Engineer: The site is a helical stretch of prefoldin subunit beta from a Candidatus Aenigmatarchaeota archaeon. Acidic side chains crowd one end and basic ones lie toward the other, with an isoleucine between. How does a 93-residue minibinder grip something so polar?

The target is MSELENLIGHLQMQNQQLQSLMMQKQTLMMQSKEIEKALEHVELATDDIYRSVGPILIKTSASDVKSQLEEEKEELDIKIKTLESQEKRLKDKLKENQEKIQNMMPAGQGG

The starting binder is SREERERILRRLAARREELRRELEAGEVSPERRGFLYTELVLVRARRALAQPGRDLAAARRYAERLREMIRRGEASPEQKEEARALFEEIARS

A model of the two together, with the target as the first chain:
Amino acid sequence: MSELENLIGHLQMQNQQLQSLMMQKQTLMMQSKEIEKALEHVELATDDIYRSVGPILIKTSASDVKSQLEEEKEELDIKIKTLESQEKRLKDKLKENQEKIQNMMPAGQGG
Amino acid sequence: SREERERILRRLAARREELRRELEAGEVSPERRGFLYTELVLVRARRALAQPGRDLAAARRYAERLREMIRRGEASPEQKEEARALFEEIARS
């Protein structure tokens, strides 16, 4: 199998991988945005949630929900950034392979 | 004690940022990724116990995640020992 055929195959594979990464990232970004909206509502509606227990006021539930949402958002944001790093490297590899293919056809007018 | 708590929280925050940066770079092996996520969960659990008001509900959730990570073989021997100490602290609470 020729080196050119191998590079063309790699290019097609990398484009499919790139599309898959972009779709995954878009899904995670949508989920992260939904969590961000939920955090805004928790903070606006429940800056301080107090329940009376006799003469004592106890801060409750809003803090627990906020903690869970912050944890979920952090994990999503890490995954999003990971995918962005992988996307950038894959785009760089795509550029390198395109240049290699062009260098294999400079006299033939690749187009 | 308040000053000591604040030092612990600052150290945990700095460690969390360090872990995040390595994870976000996207070039870690699956084994290293498992280690980093296990460490991140340990940091979150310690933060939950160190903050004012001690968030035991969060600490228990993180303990369950750590037990799963240990069962999957994602934790180093040192992380397993740290997790066991954490489980004992939570059980005493």

Analyst: All structures and outcomes here are computed, not measured. Initially, binder Arg16, Arg44, Arg61 and Arg65 form salt bridges with the target's acidic patch: Asp64, Glu71, Glu74 and Glu75. Binder Arg20, Leu23 and Glu24 rest against target Ile78, and the following turn meets target Arg89.

Engineer: What do L9I and R11E do in helix 1?

Analyst: The variant ranks worse. Neither binder residue has a steady target contact beforehand, and the variant cannot be placed with confidence, so contacts offer no explanation.

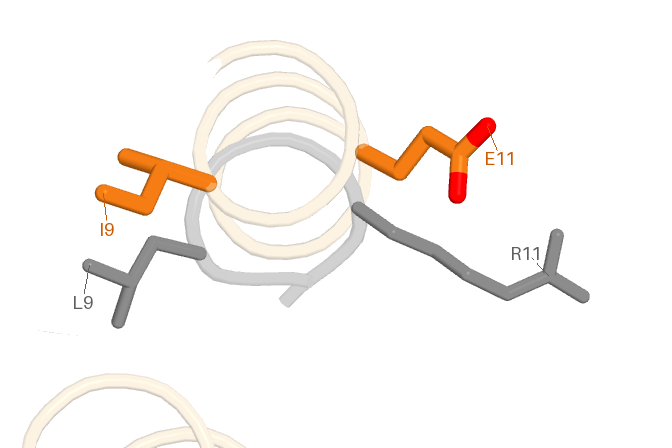
L9I and R11E, with no target residue near enough to draw; close-ups show old side chains in gray, new ones in orange and target residues in blue. Throughout, dashed lines are the polar contacts of just the one model drawn; the text goes by what most predictions agree on, which may be fewer bonds.

Engineer: And A25S, at the end of that helix?

Analyst: It ranks far better and becomes the parent sequence. Ala25 hydrogen-bonds through its backbone to target Arg89, whereas Ser25 only grazes Ser85 and Arg89 in this model. The contacts do not account for so large a gain.

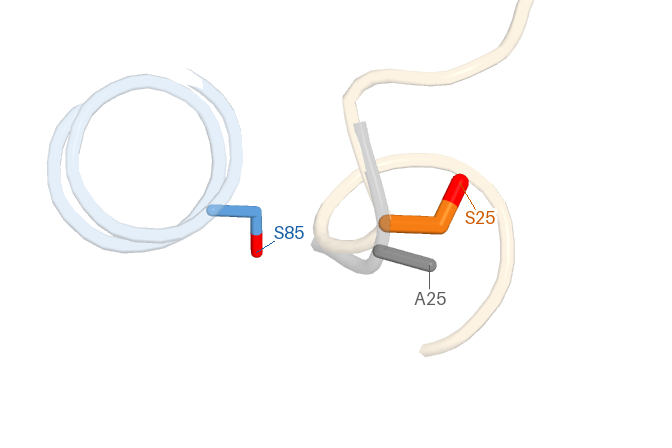
A25S beside target Ser85.

Engineer: What about Y37W in helix 2?

Analyst: This change is predicted to strengthen binding and is kept. Tyr37 hardly reaches target Glu75, Ile78 and Lys79, but Trp37 packs against all three. The larger ring plausibly covers more of the isoleucine and the hydrocarbon stems of its charged neighbors.

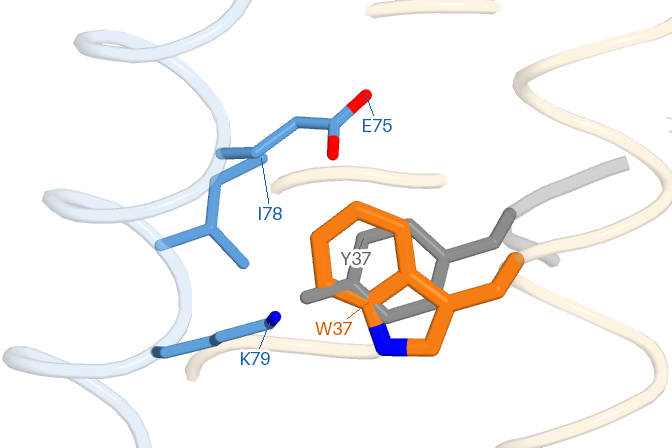
Y37W with target Glu75, Ile78 and Lys79.

Engineer: Suppose V28A in the loop comes with Y62N in helix 3.

Analyst: The predicted effect is positive, and both join the parent sequence. Position 28 has no steady target contact either way. Asn62 retains the tyrosine's hydrogen bond to target Glu71 without its packing, and binder Arg61 gains a hydrogen bond to target Ser67. Neither change can be credited separately.

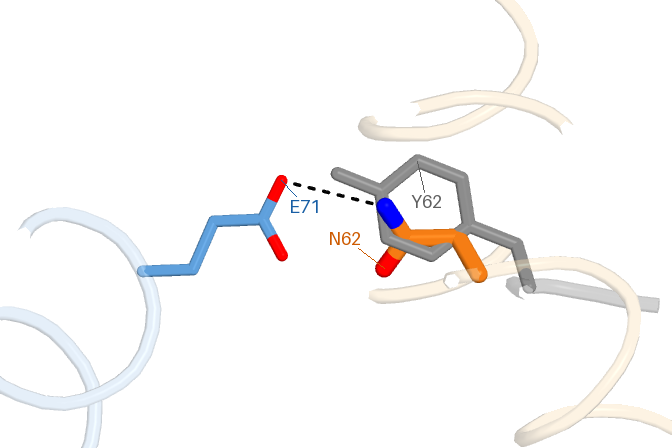
Y62N next to target Glu71.

Engineer: How does R33A fare in helix 2?

Analyst: It ranks about the same, so the parent sequence stands. Arg33 only brushes target Gln86, and losing that marginal contact seems to cost little.

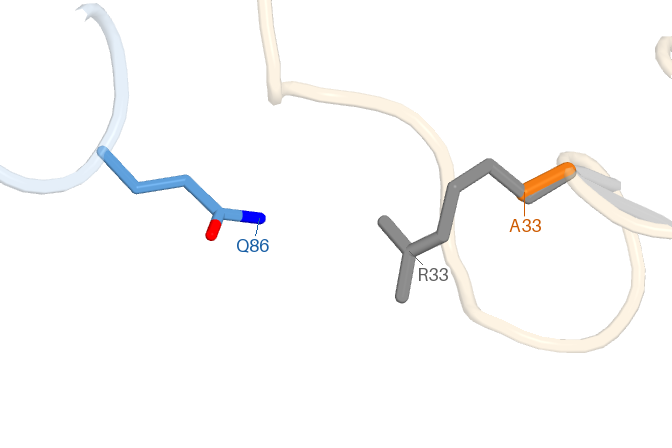
R33A near target Gln86.

Engineer: And N62D?

Analyst: The predicted effect is neutral, and Asn62 stays. Aspartate replaces the hydrogen bond to target Glu71 with a like-charge encounter. Binder Arg44 also loses its salt bridge to target Glu74, while binder Asp55 is no longer close to target Asp64. Relief of that repulsion might offset the losses.

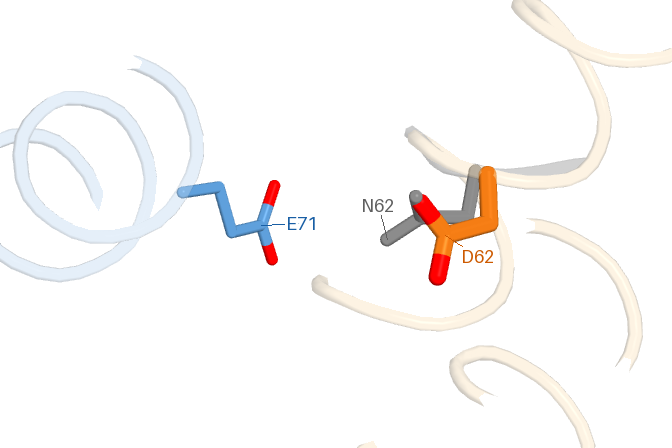
N62D with target Glu71.

Engineer: What happens with R16K in helix 1 plus E27R in the loop?

Analyst: The ranking hardly moves, and neither is kept. Lys16 preserves the salt bridge to target Glu74. Glu27, by now barely in contact with target Arg89, becomes a positive charge beside it, with no evident penalty for the pair.

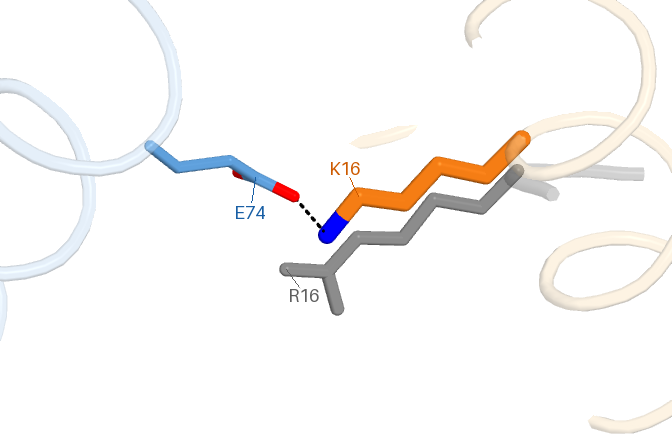
R16K beside target Glu74.

Engineer: What does E24Y do in helix 1?

Analyst: It is predicted to weaken binding and is dropped. Both residues lie against target Ile78 and Lys81 and form a backbone hydrogen bond to Ser85, so the contacts leave the loss unexplained. Glutamate's charge may suit the nearby lysine better.

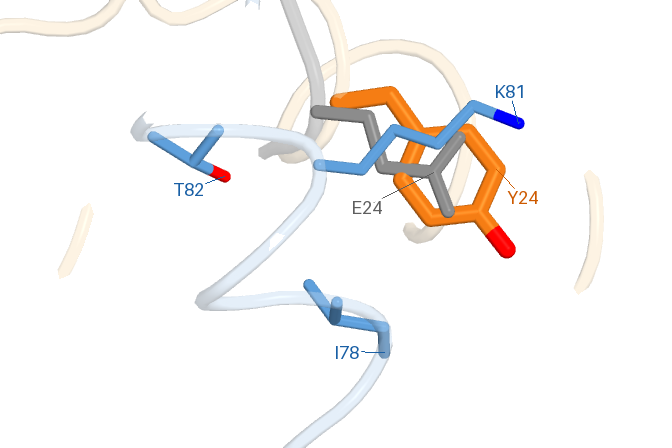
E24Y among target Ile78, Lys81 and Thr82.

Engineer: And S25R?

Analyst: It ranks level with the parent sequence, which keeps serine. In this comparison both residues hydrogen-bond to target Arg89 through the backbone, something either side chain allows. Binder Gly26 adds a backbone bond to target Gln86 without apparent benefit.

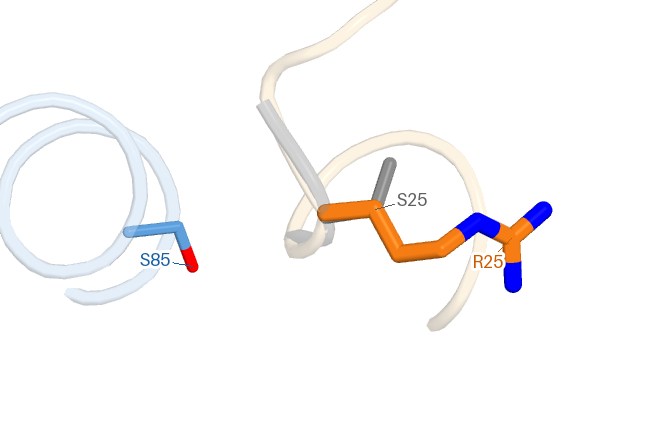
S25R near target Ser85.

Engineer: How about R20M with R44Q, in helices 1 and 2?

Analyst: Predicted binding is essentially unchanged, so both arginines remain. Met20 packs against target Ile78 as Arg20 does. Gln44 still rests on target Glu71 and trades salt bridges with Glu74 and Glu75 for hydrogen bonds to Glu71 and Glu75. Binder Arg61 loses its bond to target Ser67. A neutral donor at 44 appears adequate in this pairing.

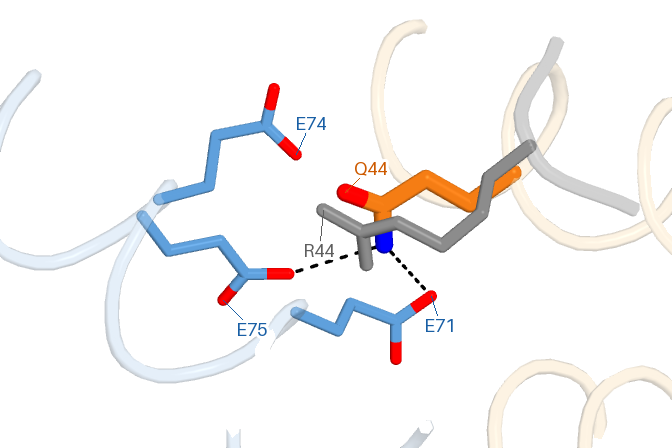
R44Q facing target Glu71, Glu74 and Glu75.

Engineer: What follows from L23Q together with R61M?

Analyst: The variant ranks far worse and is discarded. In the parent sequence, Leu23 packs against target Ile78 and makes a backbone hydrogen bond to Thr82, while Arg61 engages target Ser67, Gln68 and Glu71. No reliable binding arrangement emerges afterward. Making a hydrophobic contact polar or removing a salt bridge could each be responsible.

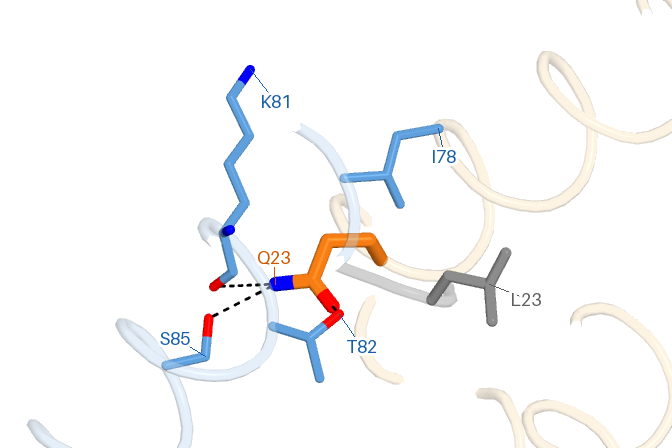
L23Q with target Ile78, Lys81, Thr82 and Ser85.

Engineer: And S25A combined with R65L in helix 3?

Analyst: There is no appreciable predicted effect, and neither is adopted. Ala25 keeps the backbone bond to target Arg89, while Leu65 gives up the salt bridge to target Glu75 and scarcely touches it. Since alanine returns harmlessly here, the earlier gain is hard to attribute to serine's hydroxyl.

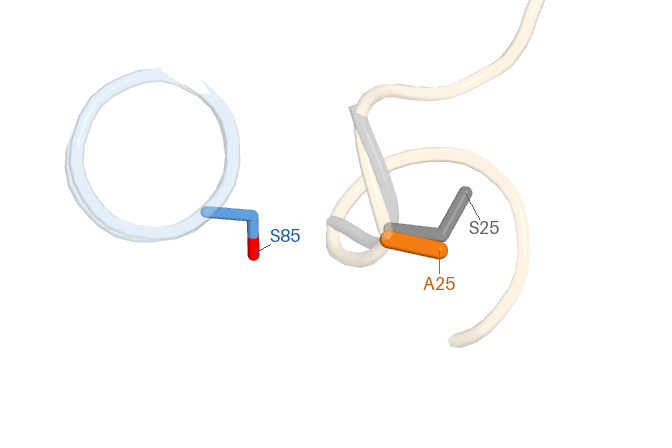
S25A beside target Ser85.

Engineer: What about E27N with A58M?

Analyst: They rank about even with the parent sequence and are left out. Asn27 turns a glancing contact with target Arg89 into a hydrogen bond. Met58, like the alanine, only skims target Ser67 and Glu71, so its extra length finds little to hold.

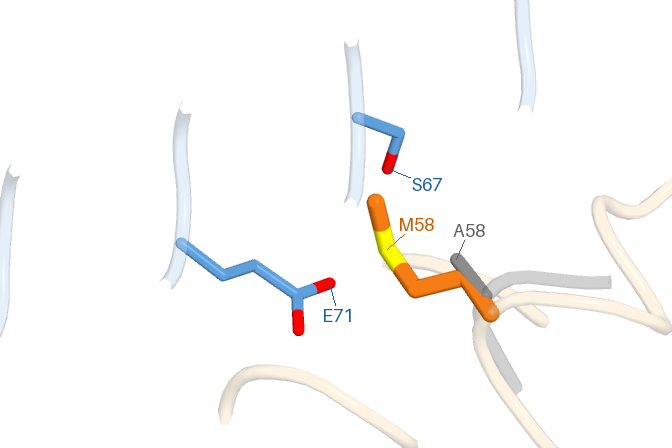
A58M near target Ser67 and Glu71.

Engineer: What does R16A do?

Analyst: The predicted effect is negligible, and arginine stays. Alanine loses the salt bridge to target Glu74 and has no steady contact. Exposed ion pairs often contribute little because water competes for both charges, which may apply here.

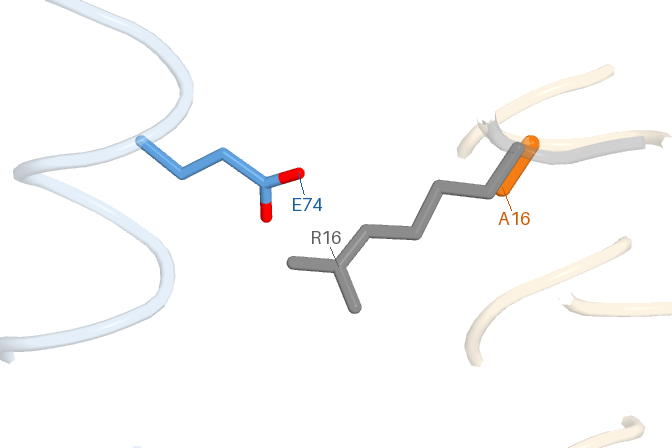
R16A with target Glu74.

Engineer: And E27V?

Analyst: Again the ranking holds steady, as does the parent sequence. Valine, like glutamate, just grazes target Arg89. This loop position appears to accept very different chemistries.

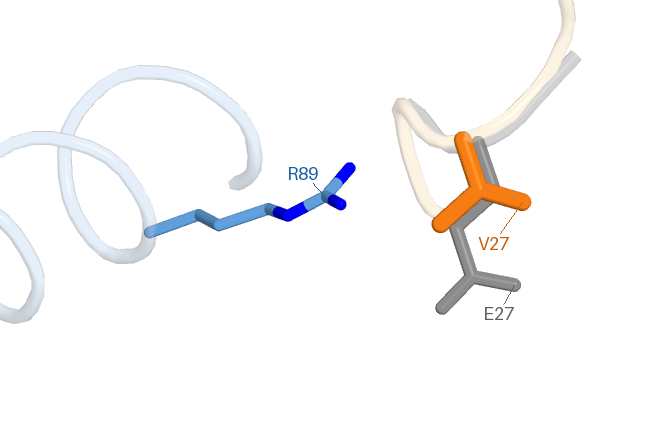
E27V near target Arg89.

Engineer: Binder Asp55 sits in a loop near target Asp64. What does D55R do?

Analyst: It is predicted to weaken binding sharply and is not kept. The like-charge encounter disappears, but Arg55 finds no steady partner and the binder takes a different pose. Aspartate may help shape the loop, although the contacts cannot establish that.

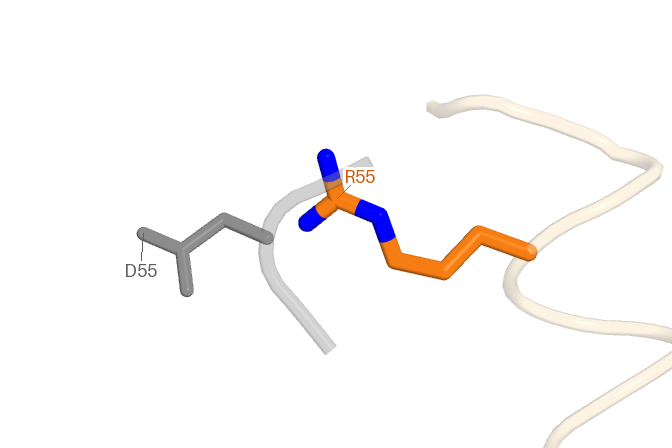
D55R, with the old binder laid onto the new pose and no target residue close enough to draw.

Engineer: How does L23P fare?

Analyst: The predicted effect is strongly negative, so leucine remains. Pro23 loses target Ile78 and Thr82 and only brushes Arg89. The binder shifts, and its Glu24 loses target Ile78, Lys81 and Ser85. New contacts from binder Arg16, Leu19 and Arg33 to target Glu74, Ile78 and Thr82, respectively, do not compensate. Both replacements at 23 remove leucine's hydrophobic side chain, and proline probably distorts the helix too.

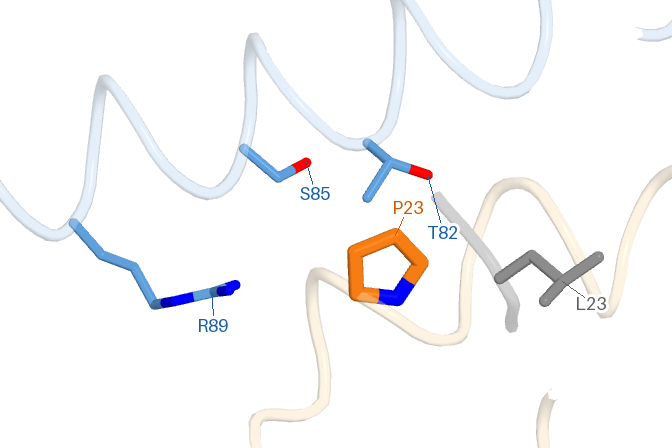
L23P with target Thr82, Ser85 and Arg89, the old binder laid onto the new pose.

Engineer: And E17A with W37Y?

Analyst: The pair ranks much the same and is not adopted. Position 17 has no steady target contact either way. Tyr37 packs only on target Lys79, giving up Glu75 and Ile78, while binder Arg44 gains a hydrogen bond to the backbone of target Glu71. Tryptophan's earlier advantage may therefore depend on context.

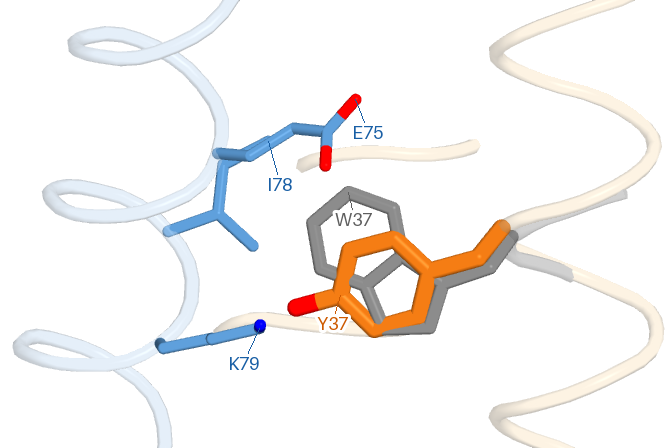
W37Y with target Glu75, Ile78 and Lys79.

Engineer: Which design comes out best overall?

Analyst: The one carrying A25S, V28A, Y37W and Y62N. It ranks far better than the start, and its interface is predicted with confidence.

Its sequence is SREERERILRRLAARREELRRELESGEASPERRGFLWTELVLVRARRALAQPGRDLAAARRNAERLREMIRRGEASPEQKEEARALFEEIARS

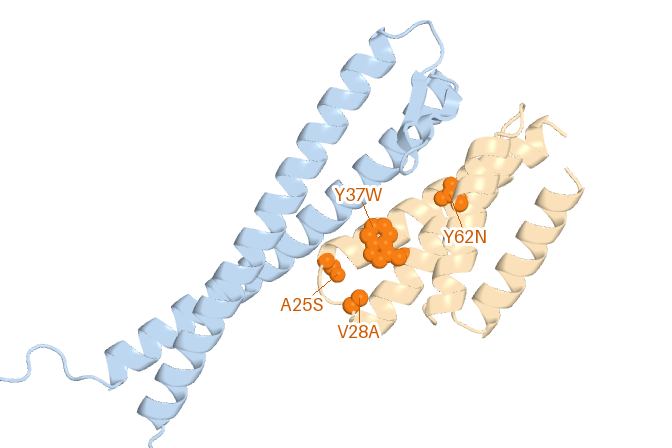
The final complex, with the target in pale blue, the binder in pale orange and side chains that differ from the start as orange spheres.

Engineer: So what does this target want from a binder?

Analyst: The predictions favor covering target Ile78 with binder Leu23, Glu24 and a large aromatic at 37, with Arg20 or apparently methionine alongside. The turn at binder 25 and 26 offers backbone hydrogen bonds to target Arg89. Serine is the choice at 25, though alternatives rank similarly later.

Against the acidic patch, the best design presents Arg44, Arg61, Asn62 and Arg65. Positive charges and hydrogen-bond donors suit it, but the salt bridges from 16, 44 and 65 each appear dispensable, and binder positions 27 and 33 are forgiving.

The predictions argue against proline at 23, tyrosine at 24 and arginine at 55, and against the pairs L23Q with R61M and L9I with R11E. They favor preserving the packing around target Ile78 over correcting every charge.